Client: The target is U6 snRNA-associated Sm-like protein LSm1, with this sequence: EKHLVLLRDGRTLIGFLRSIDQFANLVLHQTVERIHVGKKYGDIPRGIFVVRGENVVLLGEIDLEKESDTPLQQVSIEEILEEQRVEQQAKQESEKLKVQALKERGLSVPRADTLDEY

The starting minibinder is: GGYEYSVDEIIEILEEMIEEVEGDPELRRFLKRTLKKLKIIKEGFNVRFYIQFRYFRYYLRRR

Here is the predicted structure of the unmutated complex.
């Protein structure tokens, strides 16, 4: 059956589960990596894809018989990668502005006392 | 089975974990990112999650 895998780094995989062991090491086939940006998504073909269990956050079975109306628009790989790059740059700039605003108010830039590295 | 969860059930669990996390902004950011991703997944698929709920809790306890 077709499965969805959410990885620790945020990647989403959709593919057919070939095998799973007791540590959740996975082998998928006919796998795509789905990238979401805004209301768009694109699929990168990955073929046979091996996932280490420590990188798996969630594993689920997709119910293909119950299709839902989706507001998401599928776009080309090239478009979704460019959208991802633009979104990432916008997020970095927004974070920089937040950090600057906190500094101008005399507030701590790092979150909580736990940020100090020893 | 007893280990199957809907996307909505996982979303509820994540919202609870986000409220309970203290003093770990990296973990809170990870939980929020995961929640955001699940809300997008809910828009496109009917998915039932299983087994990996244990790893999700394990990840949170290790961070």
């Amino acid at each position: 059956e077709k499965h969805l895998v959410l990885l620790r780094d945020g990647r989403t995989l959709i593919g057919f589960l070939r095998s799973i062991d007791q540590f959740a090491n996975l082998v998928l086939h006919q796998t795509v990596e789905r990238i979401h940006v805004g209301k768009k998504y694109g699929d990168i073909p990955r073929g046979i894809f091996v996932v280490r269990g420590e990188n798996v956050v969630l594993l689920g079975e997709i119910d293909l018989e119950k299709e839902s109306d989706t507001p998401l628009q599928q776009v080309s790989i090239e478009e979704i990668l460019e959208e991802q790059r633009v979104e990432q740059q916008a997020k970095q700039e927004s974070e920089k502005l937040k950090v600057q605003a906190l500094k101008e108010r005399g507030l701590s830039v790092p979150r909580a006392d736990t940020l100090d590295e020893y | 089975g007893g280990y199957e969860y809907s996307v909505d059930e996982i979303i509820e669990i994540l919202e609870e974990m986000i409220e309970e996390v203290e003093g770990d902004p990296e973990l809170r950011r990870f939980l929020k990112r995961t929640l955001k991703k699940l809300k997008i997944i809910k828009e496109g698929f009917n998915v039932r999650f299983y087994i990996q709920f244990r790893y999700f809790r394990y990840y949170l306890r290790r961070r």

Consultant: Every structure and binding outcome here is a computer prediction, not a measurement.

Client: What does L38V do? Leu38, in the binder's second helix, rests against target Leu58.

Consultant: It is favored by the calculation and becomes the parent, the design that new mutants are built on and compared with. Val38 only grazes target Leu6 and Leu58, and binder Gln52 loses touch with target Val56, so the contacts don't explain the gain.

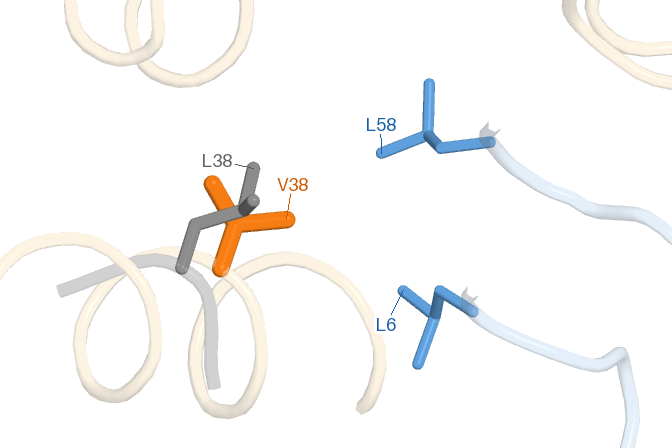
L38V beside target Leu6 and Leu58, with the old side chain gray, the new one orange and target residues blue. Dashes in these pictures mark polar contacts in a single prediction; the description keeps to bonds found in a majority of the models.

Client: And K36E+E43D+Q52D? Binder Lys36 lies near the like-charged target Lys91, Glu43 makes a backbone hydrogen bond to target Thr70, and Gln52 has no lasting contact.

Consultant: These are expected to hurt, so the parent stays. Neither Glu36 nor Asp52 finds a partner, and Asp43 merely brushes target Thr70 and Pro71. The lost hydrogen bond may outweigh any relief from repulsion.

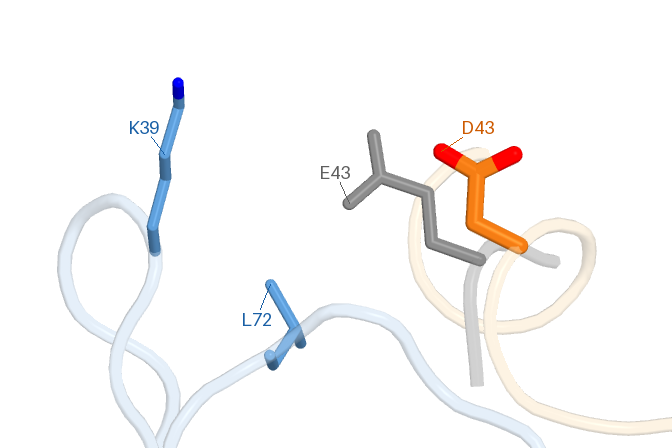
E43D with target Lys39 and Leu72.

Client: What about V47I+F49W+Y50W, in the binder's strand? Val47 touches target Gly60, and Phe49 covers target Leu4, Leu58, Leu59 and Gly60. Tyr50 pairs backbones with Leu59 and leans on Glu61.

Consultant: The calculation disfavors it. Ile47 adds target Leu4 and Ile62, and Trp49 keeps the same neighbors, but Trp50 leaves Glu61. The binder's hydrogen bond to target Thr70 also goes. Three larger side chains together may crowd the paired strands.

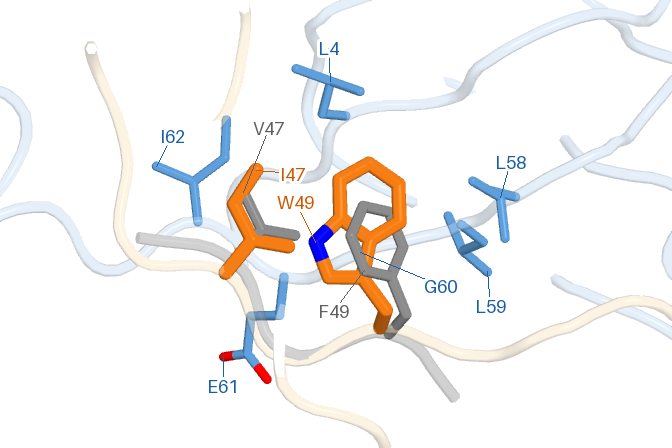
F49W and V47I with target Leu4, Leu58, Leu59, Gly60, Glu61 and Ile62.

Client: How does I40L+E43S+Y50R fare? Binder Ile40 meets target His36, Glu43 bonds to target Thr70, and Tyr50 lies along target Leu59 and Glu61.

Consultant: It is predicted to impair binding. Leu40 keeps His36 and Arg50 forms a salt bridge with Glu61, but Ser43 only skims the target loop around Thr70. The new charge pair may not make up for that looser hold.

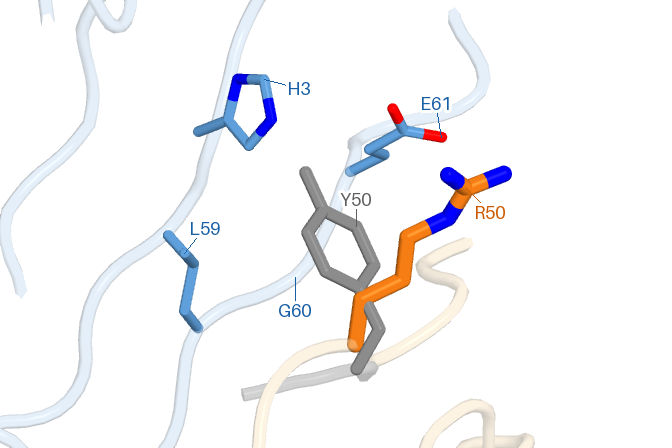
Y50R with target His3, Leu59, Gly60 and Glu61.

Client: And R29E+Q52L? Binder Arg29 touches target Leu115 and Asp116, close to the positive Arg111, while Gln52 has no stable partner.

Consultant: Predicted binding is about the same, and the parent stands. Glu29 has no lasting contact, while Leu52 reaches target Leu58. Either both mutations matter little or they cancel.

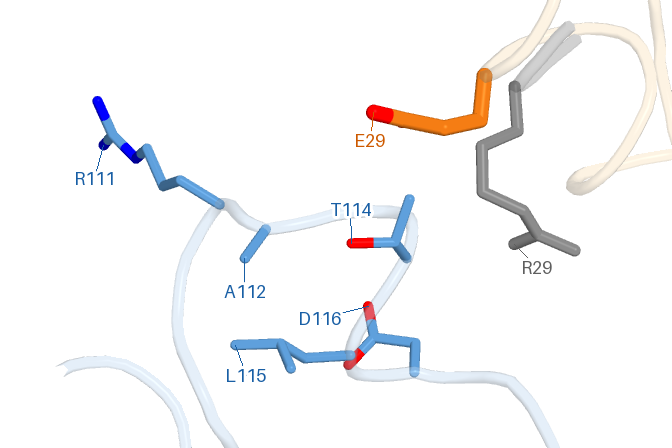
R29E with target Arg111, Ala112, Thr114, Leu115 and Asp116.

Client: What of I10L+E43D+R48T? Ile10, in the binder's first helix, touches target Leu58, and Glu43 bonds to target Thr70. Arg48 pairs backbones with target Glu61 and forms salt bridges with Glu61 and Asp63.

Consultant: This mutant is disfavored. Leu10 keeps Leu58, while Asp43 trades the hydrogen bond for contact with target Pro71. Thr48 preserves the backbone pairing but cannot make salt bridges, a plausible cost beside an acidic stretch of the target.

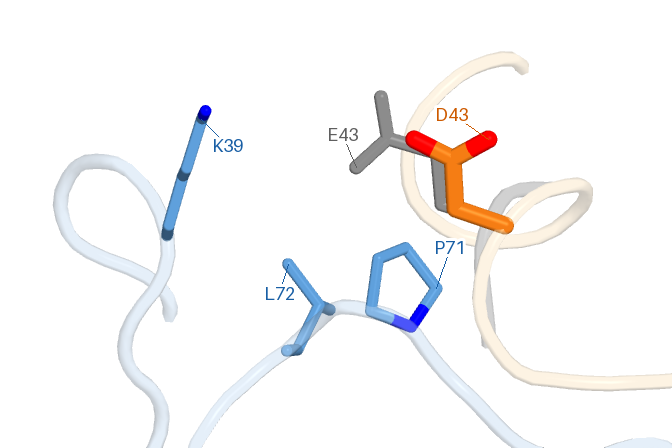
E43D with target Lys39, Pro71 and Leu72.

Client: And R48Y+Q52K+F53E? Binder Arg48 has those salt bridges, Gln52 is free, and Phe53, in the third helix, contacts target Arg8, Val56 and Val57.

Consultant: Expect it to hurt binding. Tyr48 loses the salt bridges, and its backbone pairs with target Asp63 instead of Glu61. Lys52 just grazes target Leu59, and Glu53 makes no lasting contact. The shifted pairing, the lost charge and the lost nonpolar cover could each contribute.

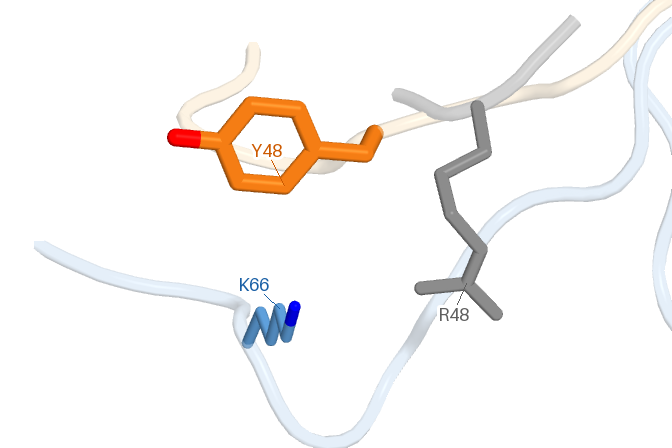
R48Y near target Lys66, with the old binder overlaid on the new pose.

Client: What happens with F45L+I51P? Phe45, in the loop before the binder's strand, contacts target Leu4, Ile14, Arg34 and Ile62. Ile51 lightly touches target Leu58.

Consultant: The pair is predicted to improve binding and becomes the parent. Leu45 sits against target Ile62 and Glu67, while Pro51 has no stable contact. Binder Glu43 gains target Leu72 and a salt bridge to Lys39, and Phe53 reaches target Leu58, though Arg48 loses its bridge to Glu61. A smaller loop residue or a stiffer strand end may let the neighbors settle better.

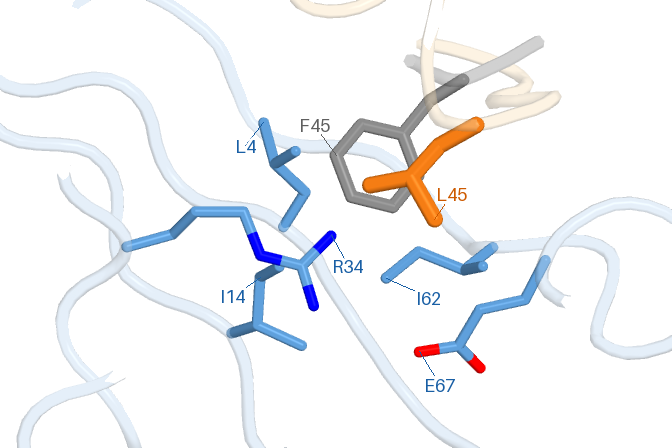
F45L with target Leu4, Ile14, Arg34, Ile62 and Glu67.

Client: And Y50F+Q52N? Binder Tyr50 now runs along target Leu59, Gly60 and Glu61, hydrogen bonding to Glu61, while Gln52 brushes target Ala24.

Consultant: The calculation is indifferent, so neither is kept. Phe50 loses that hydrogen bond but retains the backbone pairing with Leu59, Asn52 is free, and binder Arg48 regains its bridge to Glu61. The tyrosine hydroxyl looks dispensable.

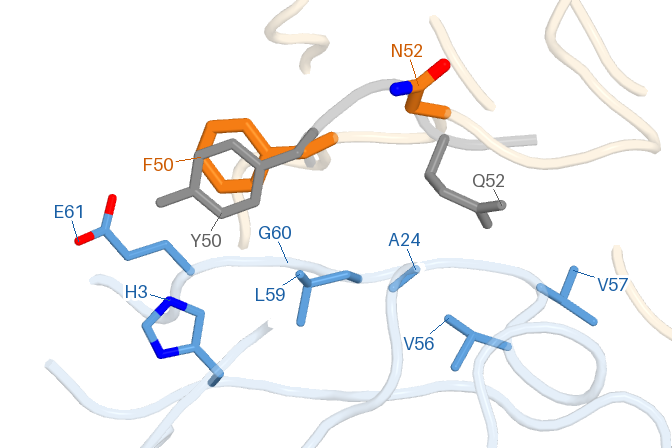
Y50F and Q52N with target His3, Ala24, Val56, Val57, Leu59, Gly60 and Glu61.

Client: What about K37M alone? Binder Lys37 lies against target Leu6 and hydrogen bonds to the backbone of target Gly10.

Consultant: It is expected neither to help nor to hurt, and is not kept. Met37 holds Leu6 without the hydrogen bond, and the bridge from binder Arg48 to target Glu61 reappears. Lysine's carbon chain may matter more here than its charge.

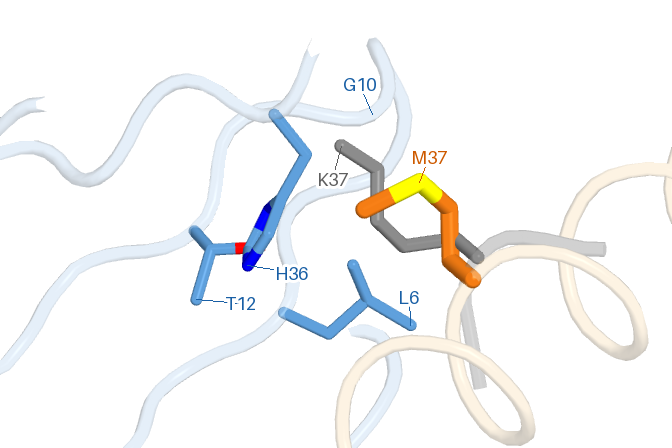
K37M with target Leu6, Gly10, Thr12 and His36.

Client: How about F30I+E43L+L60Y? Binder Phe30 touches target Arg8 and Val57. Glu43 has its links to target Lys39, Thr70 and Leu72, and Leu60 has no stable contact.

Consultant: The calculation favors this mutant, making it the parent. Leu43 gives up the salt bridge but keeps the Thr70 backbone bond and nestles against Lys39, Pro71 and Leu72, a largely nonpolar surface that plausibly suits it. Ile30 retains only Arg8, and Tyr60 stays free. Binder Glu26 also gains a salt bridge to Arg8, and Arg33 a hydrogen bond to its backbone, so no single mutation can take the credit.

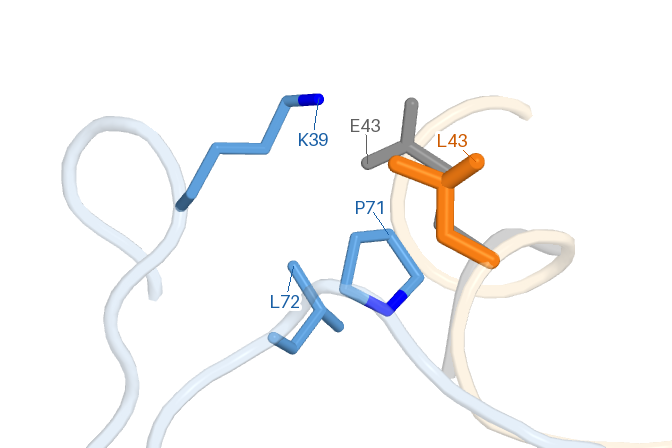
E43L with target Lys39, Pro71 and Leu72.

Client: Then what of E26L, given binder Glu26's salt bridge to target Arg8?

Consultant: Predicted binding hardly moves, and Glu26 stays. Leu26 only brushes Arg8, which suggests that the bridge contributes little.

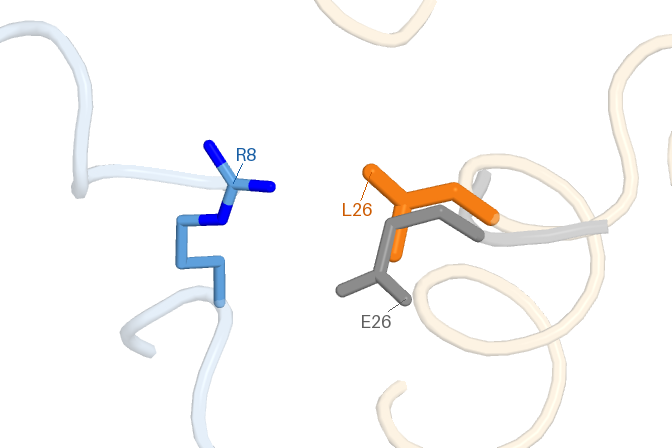
E26L with target Arg8.

Client: And K37E? In this parent, binder Lys37 rests on target Leu6.

Consultant: The reversal is neutral in the calculation and is not kept. Glu37 still touches Leu6 and adds a hydrogen bond to target His36. As with methionine, the contact survives, so charge seems secondary.

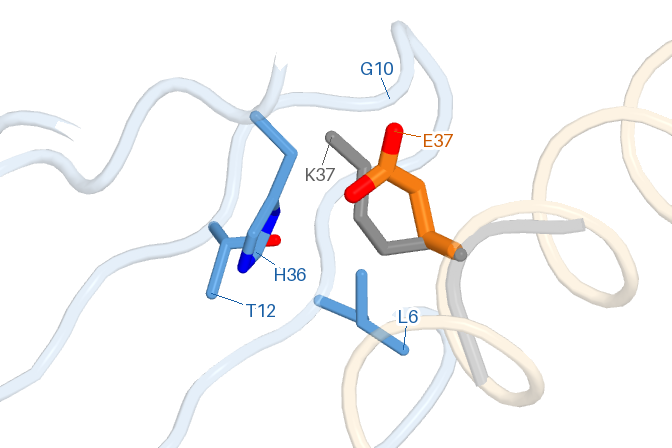
K37E with target Leu6, Gly10, Thr12 and His36.

Client: What does R33W+I40L+F49R do? Binder Arg33 hydrogen bonds to the backbone of target Arg8 and touches Asp9, Gly10 and Tyr118. Ile40 meets target His36, and Phe49 covers target Leu4, Leu58 and Gly60.

Consultant: It is predicted to impair binding severely. Trp33 keeps only Gly10, while Leu40 still meets His36. Arg49 leaves the nonpolar patch for a salt bridge and backbone pairing with target Glu61, and binder Ile10 loses Leu58. Disrupting that hydrophobic center is a likely cause, though the loss of Arg33 may add to it.

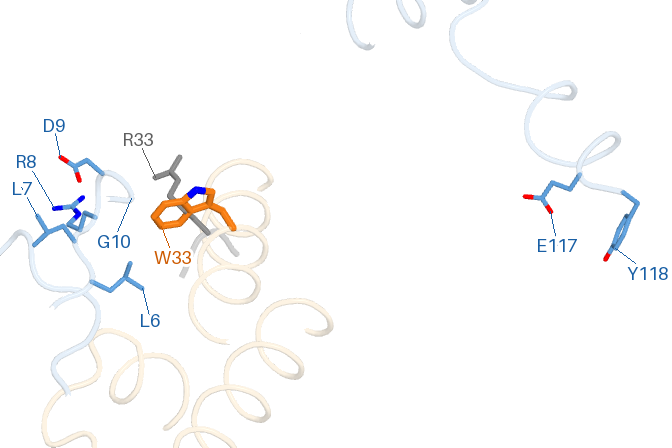
R33W with target Leu6, Leu7, Arg8, Asp9, Gly10, Glu117 and Tyr118.

Client: And R29N+Y50V? Binder Arg29 is near target Arg111, and Tyr50 contacts target Leu59 and Glu61.

Consultant: The prediction is essentially unchanged, as is the parent. Asn29 has no partner, and Val50 keeps only the backbone pairing with Leu59. That pairing may be the main job of position 50.

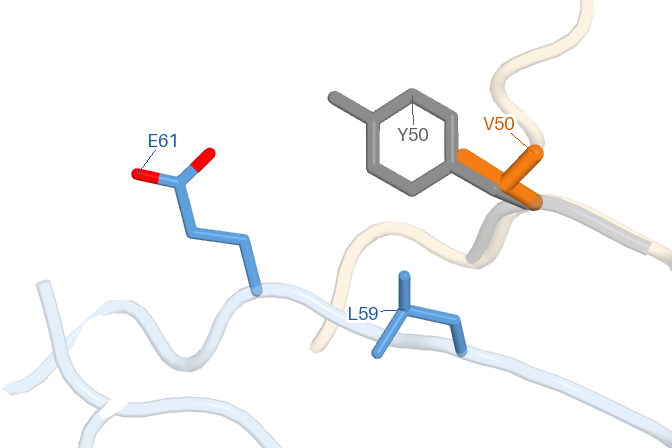
Y50V with target Leu59 and Glu61.

Client: What about R29E by itself, with binder Arg29 still near target Arg111?

Consultant: It is neither favored nor disfavored, so Arg29 remains. Glu29 forms no stable contact with Arg111 or anything else on the target. An opposite charge nearby seems to offer little unless the two actually pair.

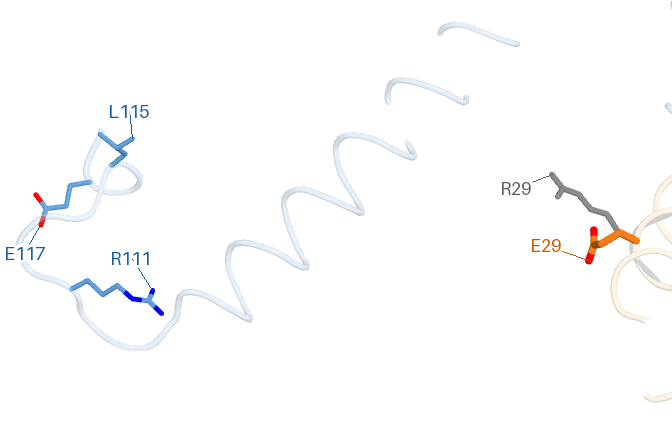
R29E with target Arg111, Leu115 and Glu117.

Client: How does K32F+Y55T come out? Binder Lys32 is free. Tyr55, in the third helix, touches target Arg8, Glu54, Val56 and Val57, hydrogen bonding to the Glu54 backbone.

Consultant: These mutations are expected to hurt. Phe32 finds target Tyr118, and Thr55 keeps both valines and hydrogen bonds to the backbone of target Gly53 and Val56. But Arg8 and Glu54 are lost, as are binder Gln52's contact with Val56 and backbone pairing with Val57. The large ring may help seat this end of the binder.

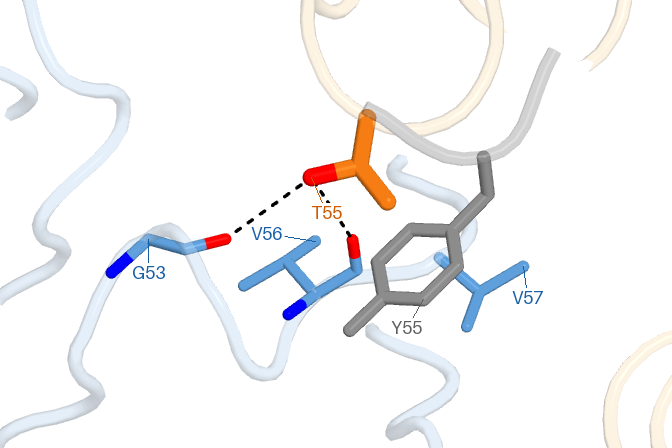
Y55T with target Gly53, Val56 and Val57, with the old binder overlaid on the new pose.

Client: And L43M+F56T? Binder Leu43 sits among target Lys39, Thr70, Pro71 and Leu72, and Phe56 covers target Val57 and Leu58.

Consultant: The calculation disfavors the pair. Met43 loses only Lys39, whereas Thr56 has no lasting contact, and binder Gln52 again lets go of target Val56 and Val57. A small polar residue probably cannot cover that nonpolar patch, though Met43 may share the blame.

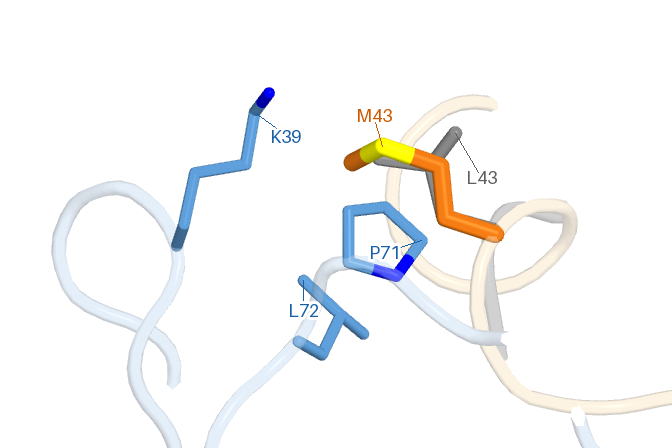
L43M with target Lys39, Pro71 and Leu72.

Client: What about E20L+K37M? Glu20, in the binder's first helix, has no stable contact, and Lys37 touches target Leu6.

Consultant: No real change in binding is predicted, so the parent stays. Leu20 remains free, while Met37 touches Leu6 and target His36, again suggesting that position 37 is tolerant.

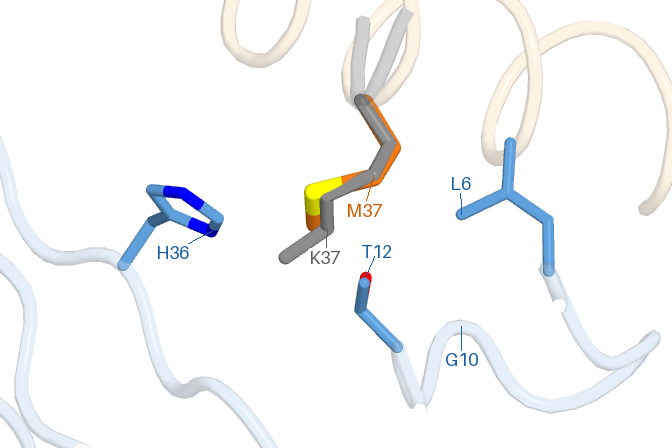
K37M with target Leu6, Gly10, Thr12 and His36.

Client: Which design is best overall?

Consultant: The one carrying F30I+L38V+E43L+F45L+I51P+L60Y. The calculation strongly favors it over the start and is confident in its interface. Its sequence is: GGYEYSVDEIIEILEEMIEEVEGDPELRRILKRTLKKVKIIKLGLNVRFYPQFRYFRYYYRRR

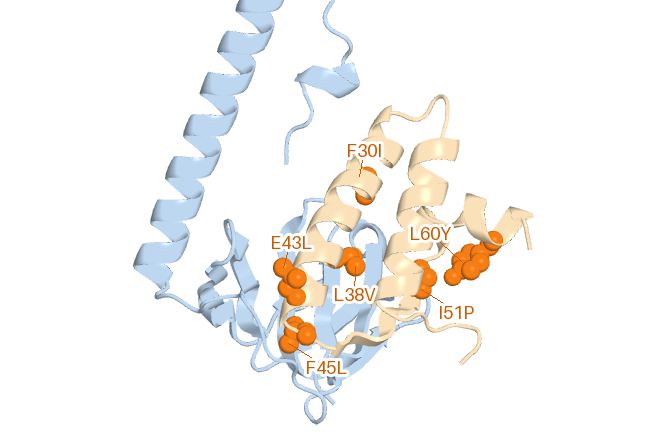
The final complex, with the target pale blue, the binder pale orange and side chains that differ from the start as orange spheres.

Client: So what does this target want from a binder?

Consultant: The predictions favor a strand whose backbone pairs with the target's, joining binder Asn46, Arg48, Tyr50 and Gln52 to target Asp63, Glu61, Leu59 and Val57. Beside it they favor nonpolar cover: binder Phe49 over target Leu4 and Leu58, Ile41 over Leu4 and Leu6, and aromatic Tyr55 and Phe56 around Val57.

At the edges, the favored design sets binder Leu43 against target Pro71 and Leu72, Leu45 against Ile62, Arg48 beside the acidic Glu61, and Arg33 against the Arg8 backbone. Binder positions 26, 29 and 37 tolerate changes of charge, and position 50 accepts phenylalanine or valine.

The predictions argue against a charge at binder position 49, added bulk along the strand, short polar residues at 43, 55 or 56, and giving up Arg48 or Arg33. Those warnings all come from combined mutations, so the share of each is uncertain.